Client: The target is MazF, a transcriptional modulator of MazE/toxin, from Cyanophyceae: MPLSKLTYRRGEIRWVRLDPTEGAEAKKTRPCLIVQNDTMNQYGLLTIVMPLRPGSKQAPYAVNIQASSQNGLDKERFIDVGQIRAVDGQRILGLLGVLEPS

The starting antibody Fv, with heavy (HC) and light (LC) chains each numbered sequentially, is: VH: EVKLLESGGGLVKPGGSLKLSCTASGIDFDMYSMSWVRQIPEKRLEWVASINYAGKAFYPDSVAGRFTISRDNVRNILYLQMSSLRSEDTALYYCARSPNFDYWGQGTLVTVSS VL: DIVMTQAAFSNPVTLGTSASISCRSTKSLVTSFGIILLYWYLQKPGQSPQLLIYQGSYLFSGVPNRFSSSGSGTDFTLRISRVEAEDVGVYYCAQGFQDPFTFGGGTKLEIK

Folding the sequences together gives this model.
Amino acid sequence: MPLSKLTYRRGEIRWVRLDPTEGAEAKKTRPCLIVQNDTMNQYGLLTIVMPLRPGSKQAPYAVNIQASSQNGLDKERFIDVGQIRAVDGQRILGLLGVLEPS
Amino acid sequence: EVKLLESGGGLVKPGGSLKLSCTASGIDFDMYSMSWVRQIPEKRLEWVASINYAGKAFYPDSVAGRFTISRDNVRNILYLQMSSLRSEDTALYYCARSPNFDYWGQGTLVTVSS
Amino acid sequence: DIVMTQAAFSNPVTLGTSASISCRSTKSLVTSFGIILLYWYLQKPGQSPQLLIYQGSYLFSGVPNRFSSSGSGTDFTLRISRVEAEDVGVYYCAQGFQDPFTFGGGTKLEIK
Repeated sequence: MPLSKLTYRRGEIRWVRLDPTEGAEAKKTRPCLIVQNDTMNQYGLLTIVMPLRPGSKQAPYAVNIQASSQNGLDKERFIDVGQIRAVDGQRILGLLGVLEPS
Repeated sequence: EVKLLESGGGLVKPGGSLKLSCTASGIDFDMYSMSWVRQIPEKRLEWVASINYAGKAFYPDSVAGRFTISRDNVRNILYLQMSSLRSEDTALYYCARSPNFDYWGQGTLVTVSS
Repeated sequence: DIVMTQAAFSNPVTLGTSASISCRSTKSLVTSFGIILLYWYLQKPGQSPQLLIYQGSYLFSGVPNRFSSSGSGTDFTLRISRVEAEDVGVYYCAQGFQDPFTFGGGTKLEIK
């Protein structure tokens, strides 16, 4: 895939442009987990992502993820259900990695 | 158009050192993980190092402690510093974009021989 | 380490017919989200490897749709319909499921 706007899949960790800016486009991208099912990813204009935030969170609805060569993360990050976002598929950029089974 | 170009290969004696380079163009280099993969002639491919966008490196046990992957995100160059080289390190060394290895360079040959 | 196993040679095929190349892994390559972290690469004579199929069954950009891949976690098959002369080379499967990333030994496709 030569361009970052190509097809994305559930379970991928991708760079996602979350901050719309006018005129002076900045590199304000974040690692996000794609959580939408792939039927909707193939045919829909939107997808659903969860940003991977730095650090850890000790809560029953949070998932802590260690950095690995498979997932491509820089350091430990976490997500929780309150961080779910619907985004235009054009905001989904380059593949960083894939979330492991655990 | 993505282009990866390796250089720095050559002949080196066992125990020696060599530094490989890979110049990248056509991608946002600082946002991607990059890897080195080697191929011993007429044998299987072997992953030897990966580095993510933040500079975190990963190695298999076969090269851990002897090889160091690094990157220069200003000049878009990937490096592999090889030390304590052994005859089994003789191979064609490719750089490739991780995690899918969707783009590969042409390779640079490293020969470790007395 | 996950070992990827391929036969060194395929049965020779006639141009325009189908070929199949098998690959087996020692562990399931399926993630919790159902992504299969299996990859196929072609190395044509004198060239570097090129990606054909990523994440189980997805064609890389520019790869003809006569290539396909199927499998169920540990047993995988690359199929080439209507084999062409440009398909000659060595086909590698690989896994990206766990460190170290590992490749199969390669299967040489032969045209008779």

Consultant: Every structure here is a computed model, and every binding outcome is a prediction drawn from those models, not a measurement.

Client: What does HC N100Q do?

Consultant: Asn100, in CDR-H3, only grazes target Leu95. The variant ranks about level with the start, which remains the running best. Gln100 packs against Leu95, but HC Pro99 loses that contact, so gain and loss may cancel.

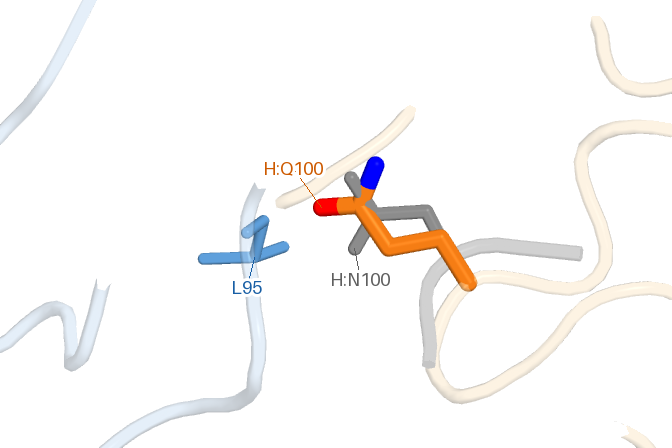
HC N100Q beside target Leu95, with the old side chain gray, the new one orange and target residues blue. In every panel, a dashed line is a polar contact in that particular model; the text goes by what most predictions agree on, which may be fewer bonds.

Client: And HC A54G?

Consultant: Ala54, in CDR-H2, rests against target Asp74. This variant ranks far better and becomes the running best. Gly54 hardly meets Asp74, but its neighbors gain: HC Asn52 hydrogen-bonds to the backbone of target Ser68 and packs on Gly72, while HC Tyr53 reaches target Leu73. Losing the methyl, or gaining glycine's backbone freedom, probably lets the loop settle closer.

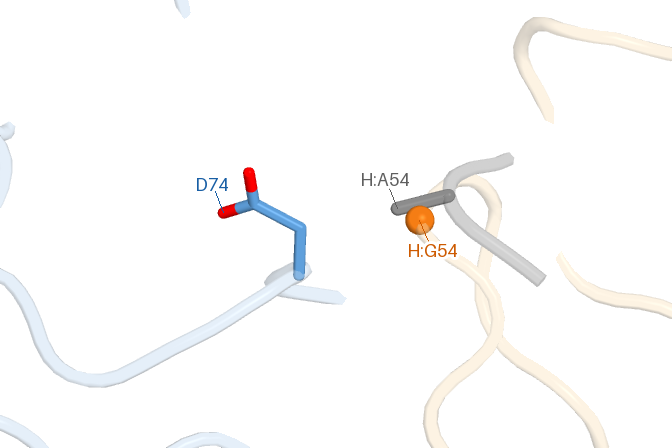
HC A54G beside target Asp74.

Client: How about HC S33L?

Consultant: Ser33, in CDR-H1, lightly brushes target Gly72 and Leu96. The modelled interaction gets weaker, so serine stays. Leu33 packs on target Ser69, but HC Asn52 trades its Ser68 bond and Gly72 contact for packing on Asp74, and HC Lys56 leaves target Ala67. A branched, nonpolar group here seems to disturb CDR-H2.

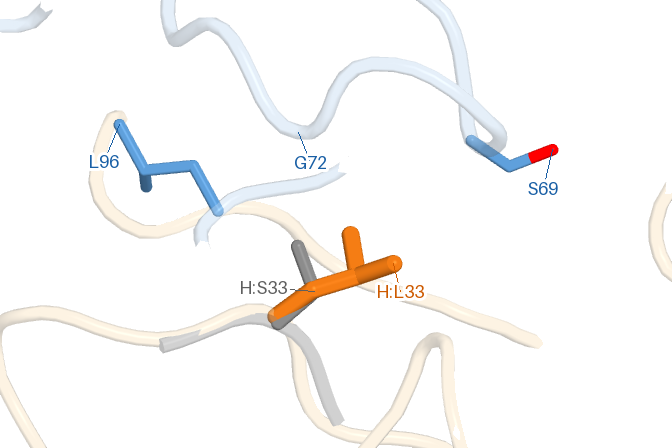
HC S33L with target Ser69, Gly72 and Leu96.

Client: What happens with HC Y32S/Y53D/G54A?

Consultant: Tyr32 lies against target Gly94, and Gly54 skims Asp74. Tyr53 packs on target Trp15, Leu73, Asp74 and Leu96 and hydrogen-bonds to Asp74 and Arg77. The variant ranks far worse and is dropped. No reliable placement emerges, so new contacts are unknown. Removing aromatic rings, putting an acid near Asp74 and restoring the methyl could each contribute.

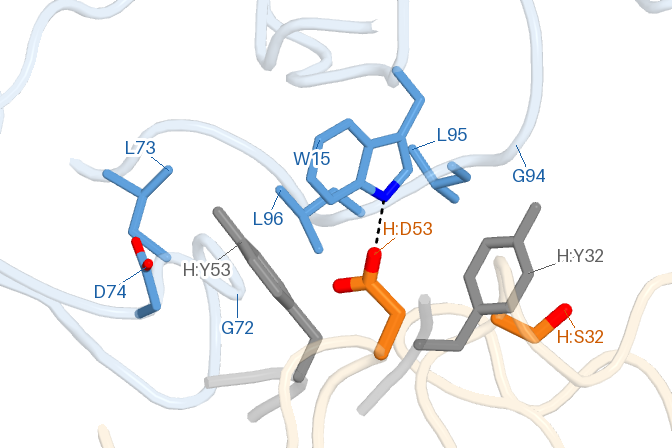
HC Y53D and Y32S with target residues including Trp15, Leu73, Asp74, Gly94 and Leu96.

Client: What about LC F97M?

Consultant: Phe97, in CDR-L3, sits against target Pro101. The swap is predicted to be harmless, but offers no gain and is not kept. Met97 also packs on Pro101, suggesting the ring is dispensable.

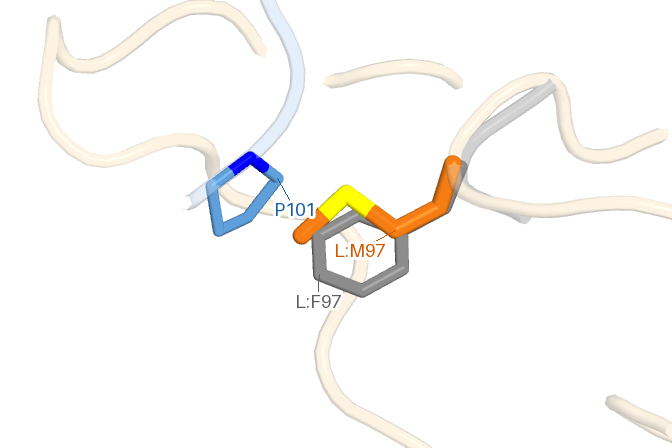
LC F97M beside target Pro101.

Client: And LC L37D?

Consultant: Leu37, in CDR-L1, makes a hydrophobic contact with target Val98. This one ranks worse, leaving the running best unchanged. Asp37 scarcely reaches Val98, and although LC Tyr58 picks up target Ser4, HC Asn52 loses its hold on target Ser68 and Gly72. A carboxylate is probably a poor partner for valine's nonpolar surface.

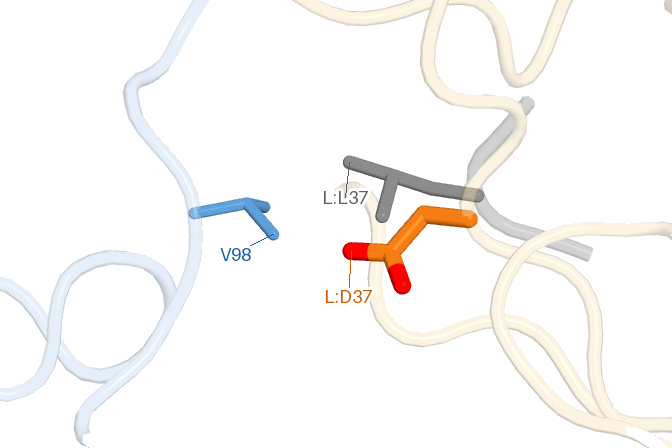
LC L37D beside target Val98.

Client: How does HC N100D fare?

Consultant: Asn100 has only its faint contact with target Leu95. The ranking hardly moves, and asparagine stays. Asp100 is just as marginal, so with glutamine also tolerated, this position appears to contribute little.

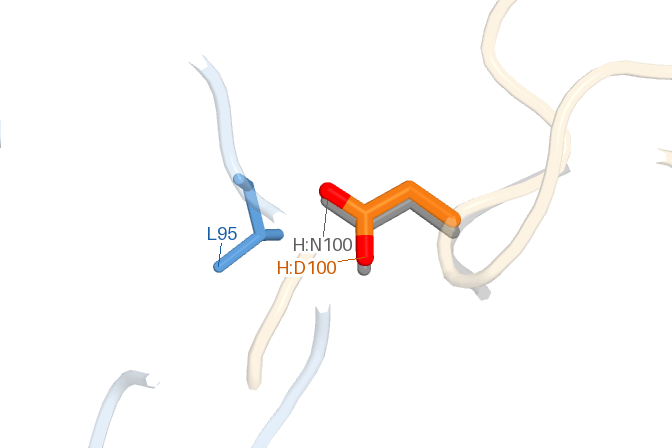
HC N100D beside target Leu95.

Client: What of its neighbor, with HC P99S?

Consultant: In the running best, Pro99 packs against target Leu96. The swap is predicted to be harmful and is discarded. Ser99 merely brushes target Ser69, Leu95, Leu96 and Gly97. Proline likely supplies both a nonpolar surface and stiffness for this short CDR-H3.

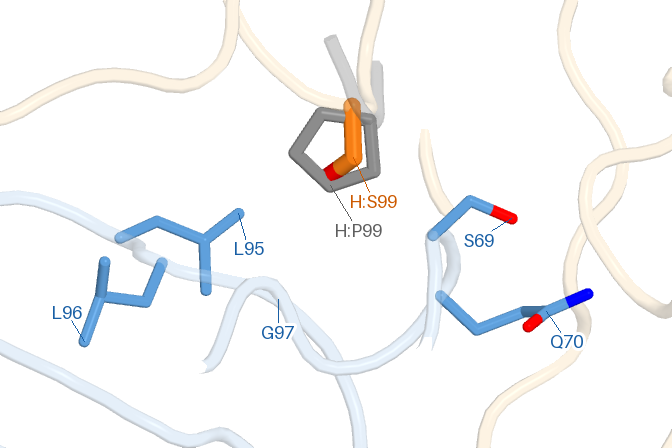
HC P99S with target Ser69, Gln70, Leu95, Leu96 and Gly97.

Client: What comes of HC S33E/N52K with LC Q55N?

Consultant: HC Ser33 grazes target Gly72 and Leu96. HC Asn52 bonds to the backbone of target Ser68 and Leu73 and packs on Gly72. LC Gln55, in CDR-L2, bonds to target Arg9 and Glu12. The variant ranks far worse and goes no further. Its position on the target is too uncertain to read contacts. Long, charged side chains may fit badly against that backbone, and a shorter LC amide may fall short, but the effects cannot be separated.

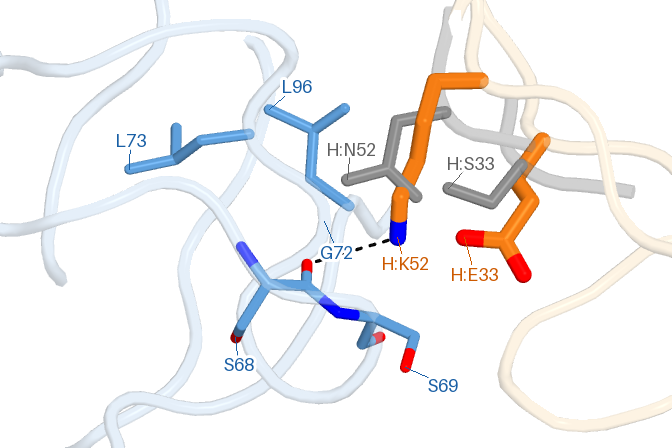
HC N52K and S33E with target Ser68, Ser69, Gly72, Leu73 and Leu96.

Client: And HC N52T with LC I35L/D99Y?

Consultant: HC Asn52 has those same backbone bonds. LC Ile35, in CDR-L1, packs on target Gly11 and Val98, while LC Asp99, in CDR-L3, bonds to target Ser69 and Gln70. Together the swaps weaken the modelled interaction, and none is kept. Leu35 adds contact with target Arg9, but Thr52 only packs on Gly72 and Leu73, and Tyr99 hardly engages Ser69 or Gln70. The lost hydrogen bonds are a plausible cause, though no swap is isolated.

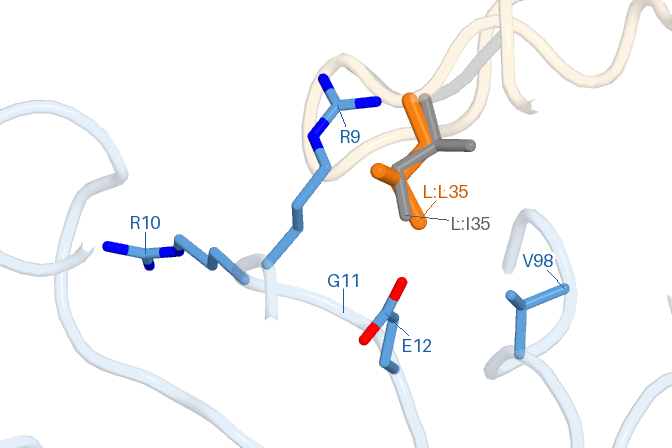
LC I35L with target Arg9, Arg10, Gly11, Glu12 and Val98.

Client: What does HC S50N do?

Consultant: Ser50, in CDR-H2, is just within reach of target Ser69. The modelled interaction gets stronger, making this the running best. Asn50 hydrogen-bonds to Ser69, so the longer polar side chain apparently bridges a gap that serine leaves open.

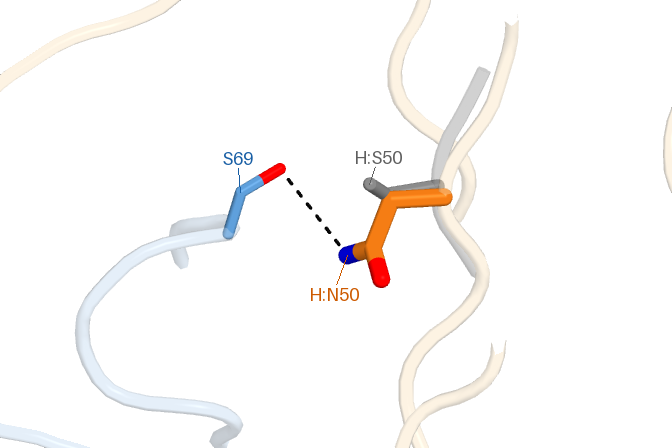
HC S50N beside target Ser69.

Client: How about HC S33N/N50Q with LC T31N?

Consultant: HC Ser33 skims target Gly72 and Leu96, and HC Asn50 bonds to Ser69. LC Thr31, in CDR-L1, grazes target Val98, Leu99 and Pro101. The variant ranks better, and all three swaps carry forward.

Asn33 bonds to the backbone of Gly72 and Leu96 and packs on Gly72. Gln50 packs on Ser69 and bonds to its backbone, while LC Asn31 remains peripheral. HC Asn52 loses packing on target Leu73, and LC Asp99 its bond to Gln70. Neutral amides probably suit this exposed backbone, offering bonds that the similarly sized leucine cannot, though the credit belongs to the set.

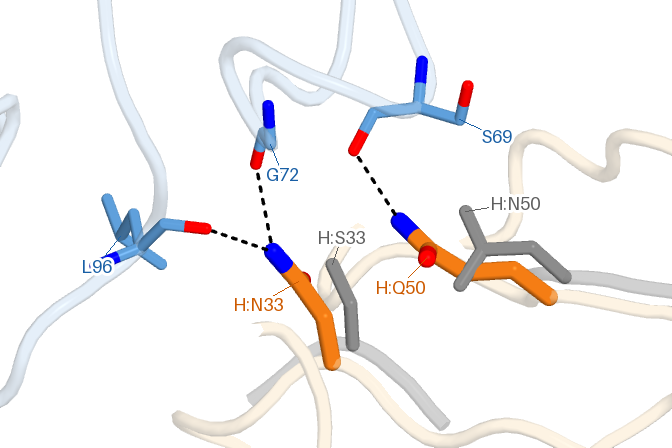
HC S33N and N50Q with target Ser69, Gly72 and Leu96.

Client: And HC K56N?

Consultant: Lys56, in CDR-H2, leans on target Ala67. The ranking is essentially unchanged, so lysine stays. Asn56 instead bonds to the backbone of target Leu73 and Asp74 and packs on Asp74. The contacts do not explain why these bonds bring no gain.

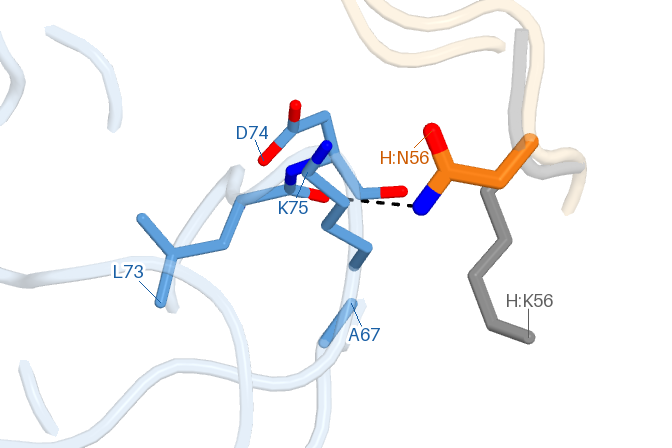
HC K56N with target Ala67, Leu73, Asp74 and Lys75.

Client: What about LC F97L?

Consultant: Phe97 still rests on target Pro101. The swap is predicted to be harmless and is not adopted. Leu97 leaves Pro101 and only brushes target Gln70, while LC Leu37 slips off target Val98. Even the Pro101 contact seems optional.

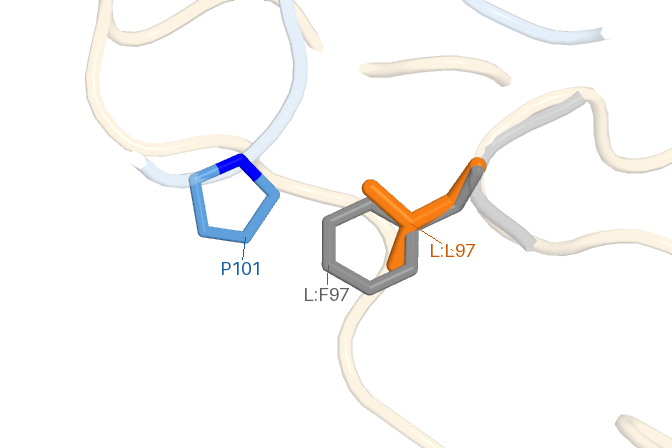
LC F97L beside target Pro101.

Client: How does LC D99N compare?

Consultant: Asp99 hydrogen-bonds to target Ser69. The modelled interaction holds steady, and so does the running best. Asn99 makes the same bond, suggesting that the charge is unnecessary.

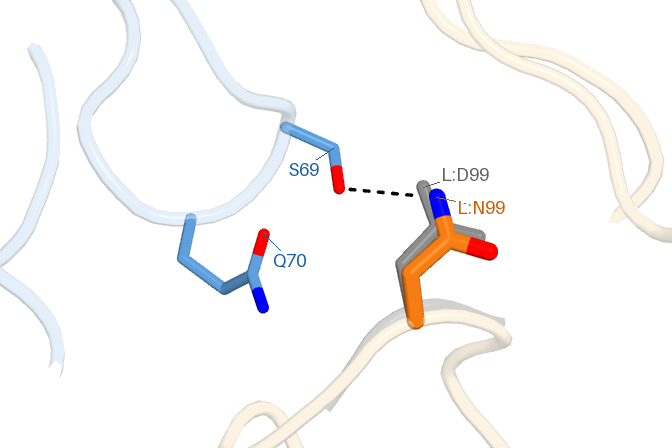
LC D99N with target Ser69 and Gln70.

Client: And HC F58W?

Consultant: Phe58, in CDR-H2, covers target Ala67, Ser68 and Ser69. The variant ranks worse and is set aside. Trp58 covers the same stretch, and HC Tyr53 gains a bond to the backbone of target Asp74. However, HC Asn33 and Asn52 lose packing on target Gly72, and Asn52 loses its Ser68 bond. The larger ring probably nudges these neighbors out of place.

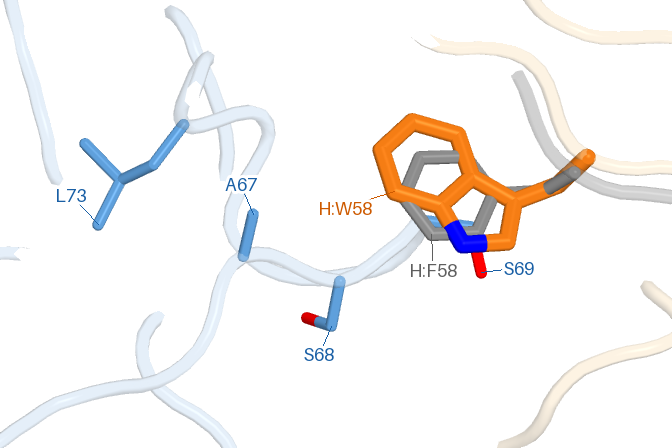
HC F58W with target Ala67, Ser68, Ser69 and Leu73.

Client: What happens with LC F101Y?

Consultant: Phe101, in CDR-L3, packs against target Ser69 and Gln70. The two versions rank about equally, so phenylalanine stays. Tyr101 keeps that packing and bonds to Ser69 and the Gln70 backbone. Meanwhile HC Lys56 and Phe58 lose target Ala67, and LC Ile35 loses target Val98, which may offset the gain.

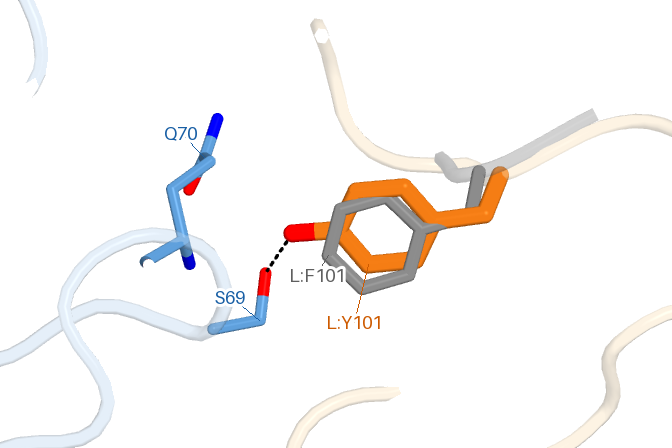
LC F101Y with target Ser69 and Gln70.

Client: Which design is best overall?

Consultant: The one carrying HC S33N/S50Q/A54G and LC T31N, which ranks far better than the start and has a confidently modelled interface. Its sequence is: VH: EVKLLESGGGLVKPGGSLKLSCTASGIDFDMYNMSWVRQIPEKRLEWVAQINYGGKAFYPDSVAGRFTISRDNVRNILYLQMSSLRSEDTALYYCARSPNFDYWGQGTLVTVSS VL: DIVMTQAAFSNPVTLGTSASISCRSTKSLVNSFGIILLYWYLQKPGQSPQLLIYQGSYLFSGVPNRFSSSGSGTDFTLRISRVEAEDVGVYYCAQGFQDPFTFGGGTKLEIK

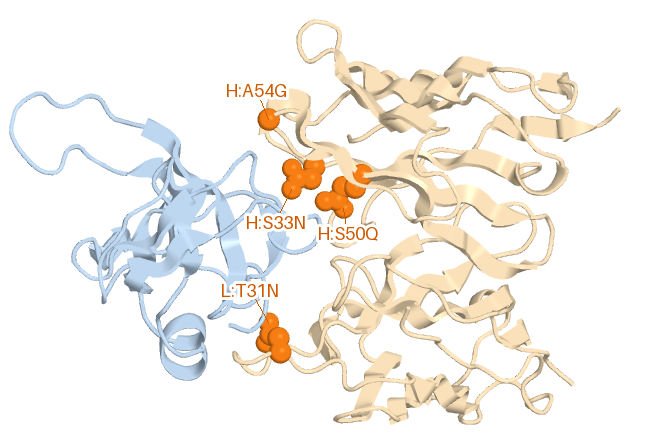
The whole final complex, with the target pale blue, the binder pale orange and side chains that differ from the start as orange spheres.

Client: So what does this target want from a binder?

Consultant: The predictions favor neutral hydrogen-bonding groups along the target loop from Ser68 to Leu73, supplied by HC Asn33, Gln50 and Asn52, with glycine at HC 54 apparently letting them sit close. Ring-shaped side chains surround them: HC Tyr53 on target Trp15, Leu73, Asp74 and Leu96, HC Phe58 on Ala67 to Ser69, and HC Pro99 on Leu95 and Leu96. LC Ile35 and Leu37 give target Val98 nonpolar company, LC Gln55 and Tyr58 bond to target Arg9, and either aspartate or asparagine at LC 99 bonds to Ser69. HC 56 and 100 and LC 97 and 101 tolerate the swaps tried.

The predictions disfavor leucine at HC 33, alanine at HC 54, tryptophan at HC 58, serine at HC 99 and aspartate at LC 37. Replacing HC Asn52 or Tyr53 also looks risky, although that evidence comes only from combined swaps. A new contact is best weighed against what it displaces, especially the grip of HC Asn52 on the target backbone.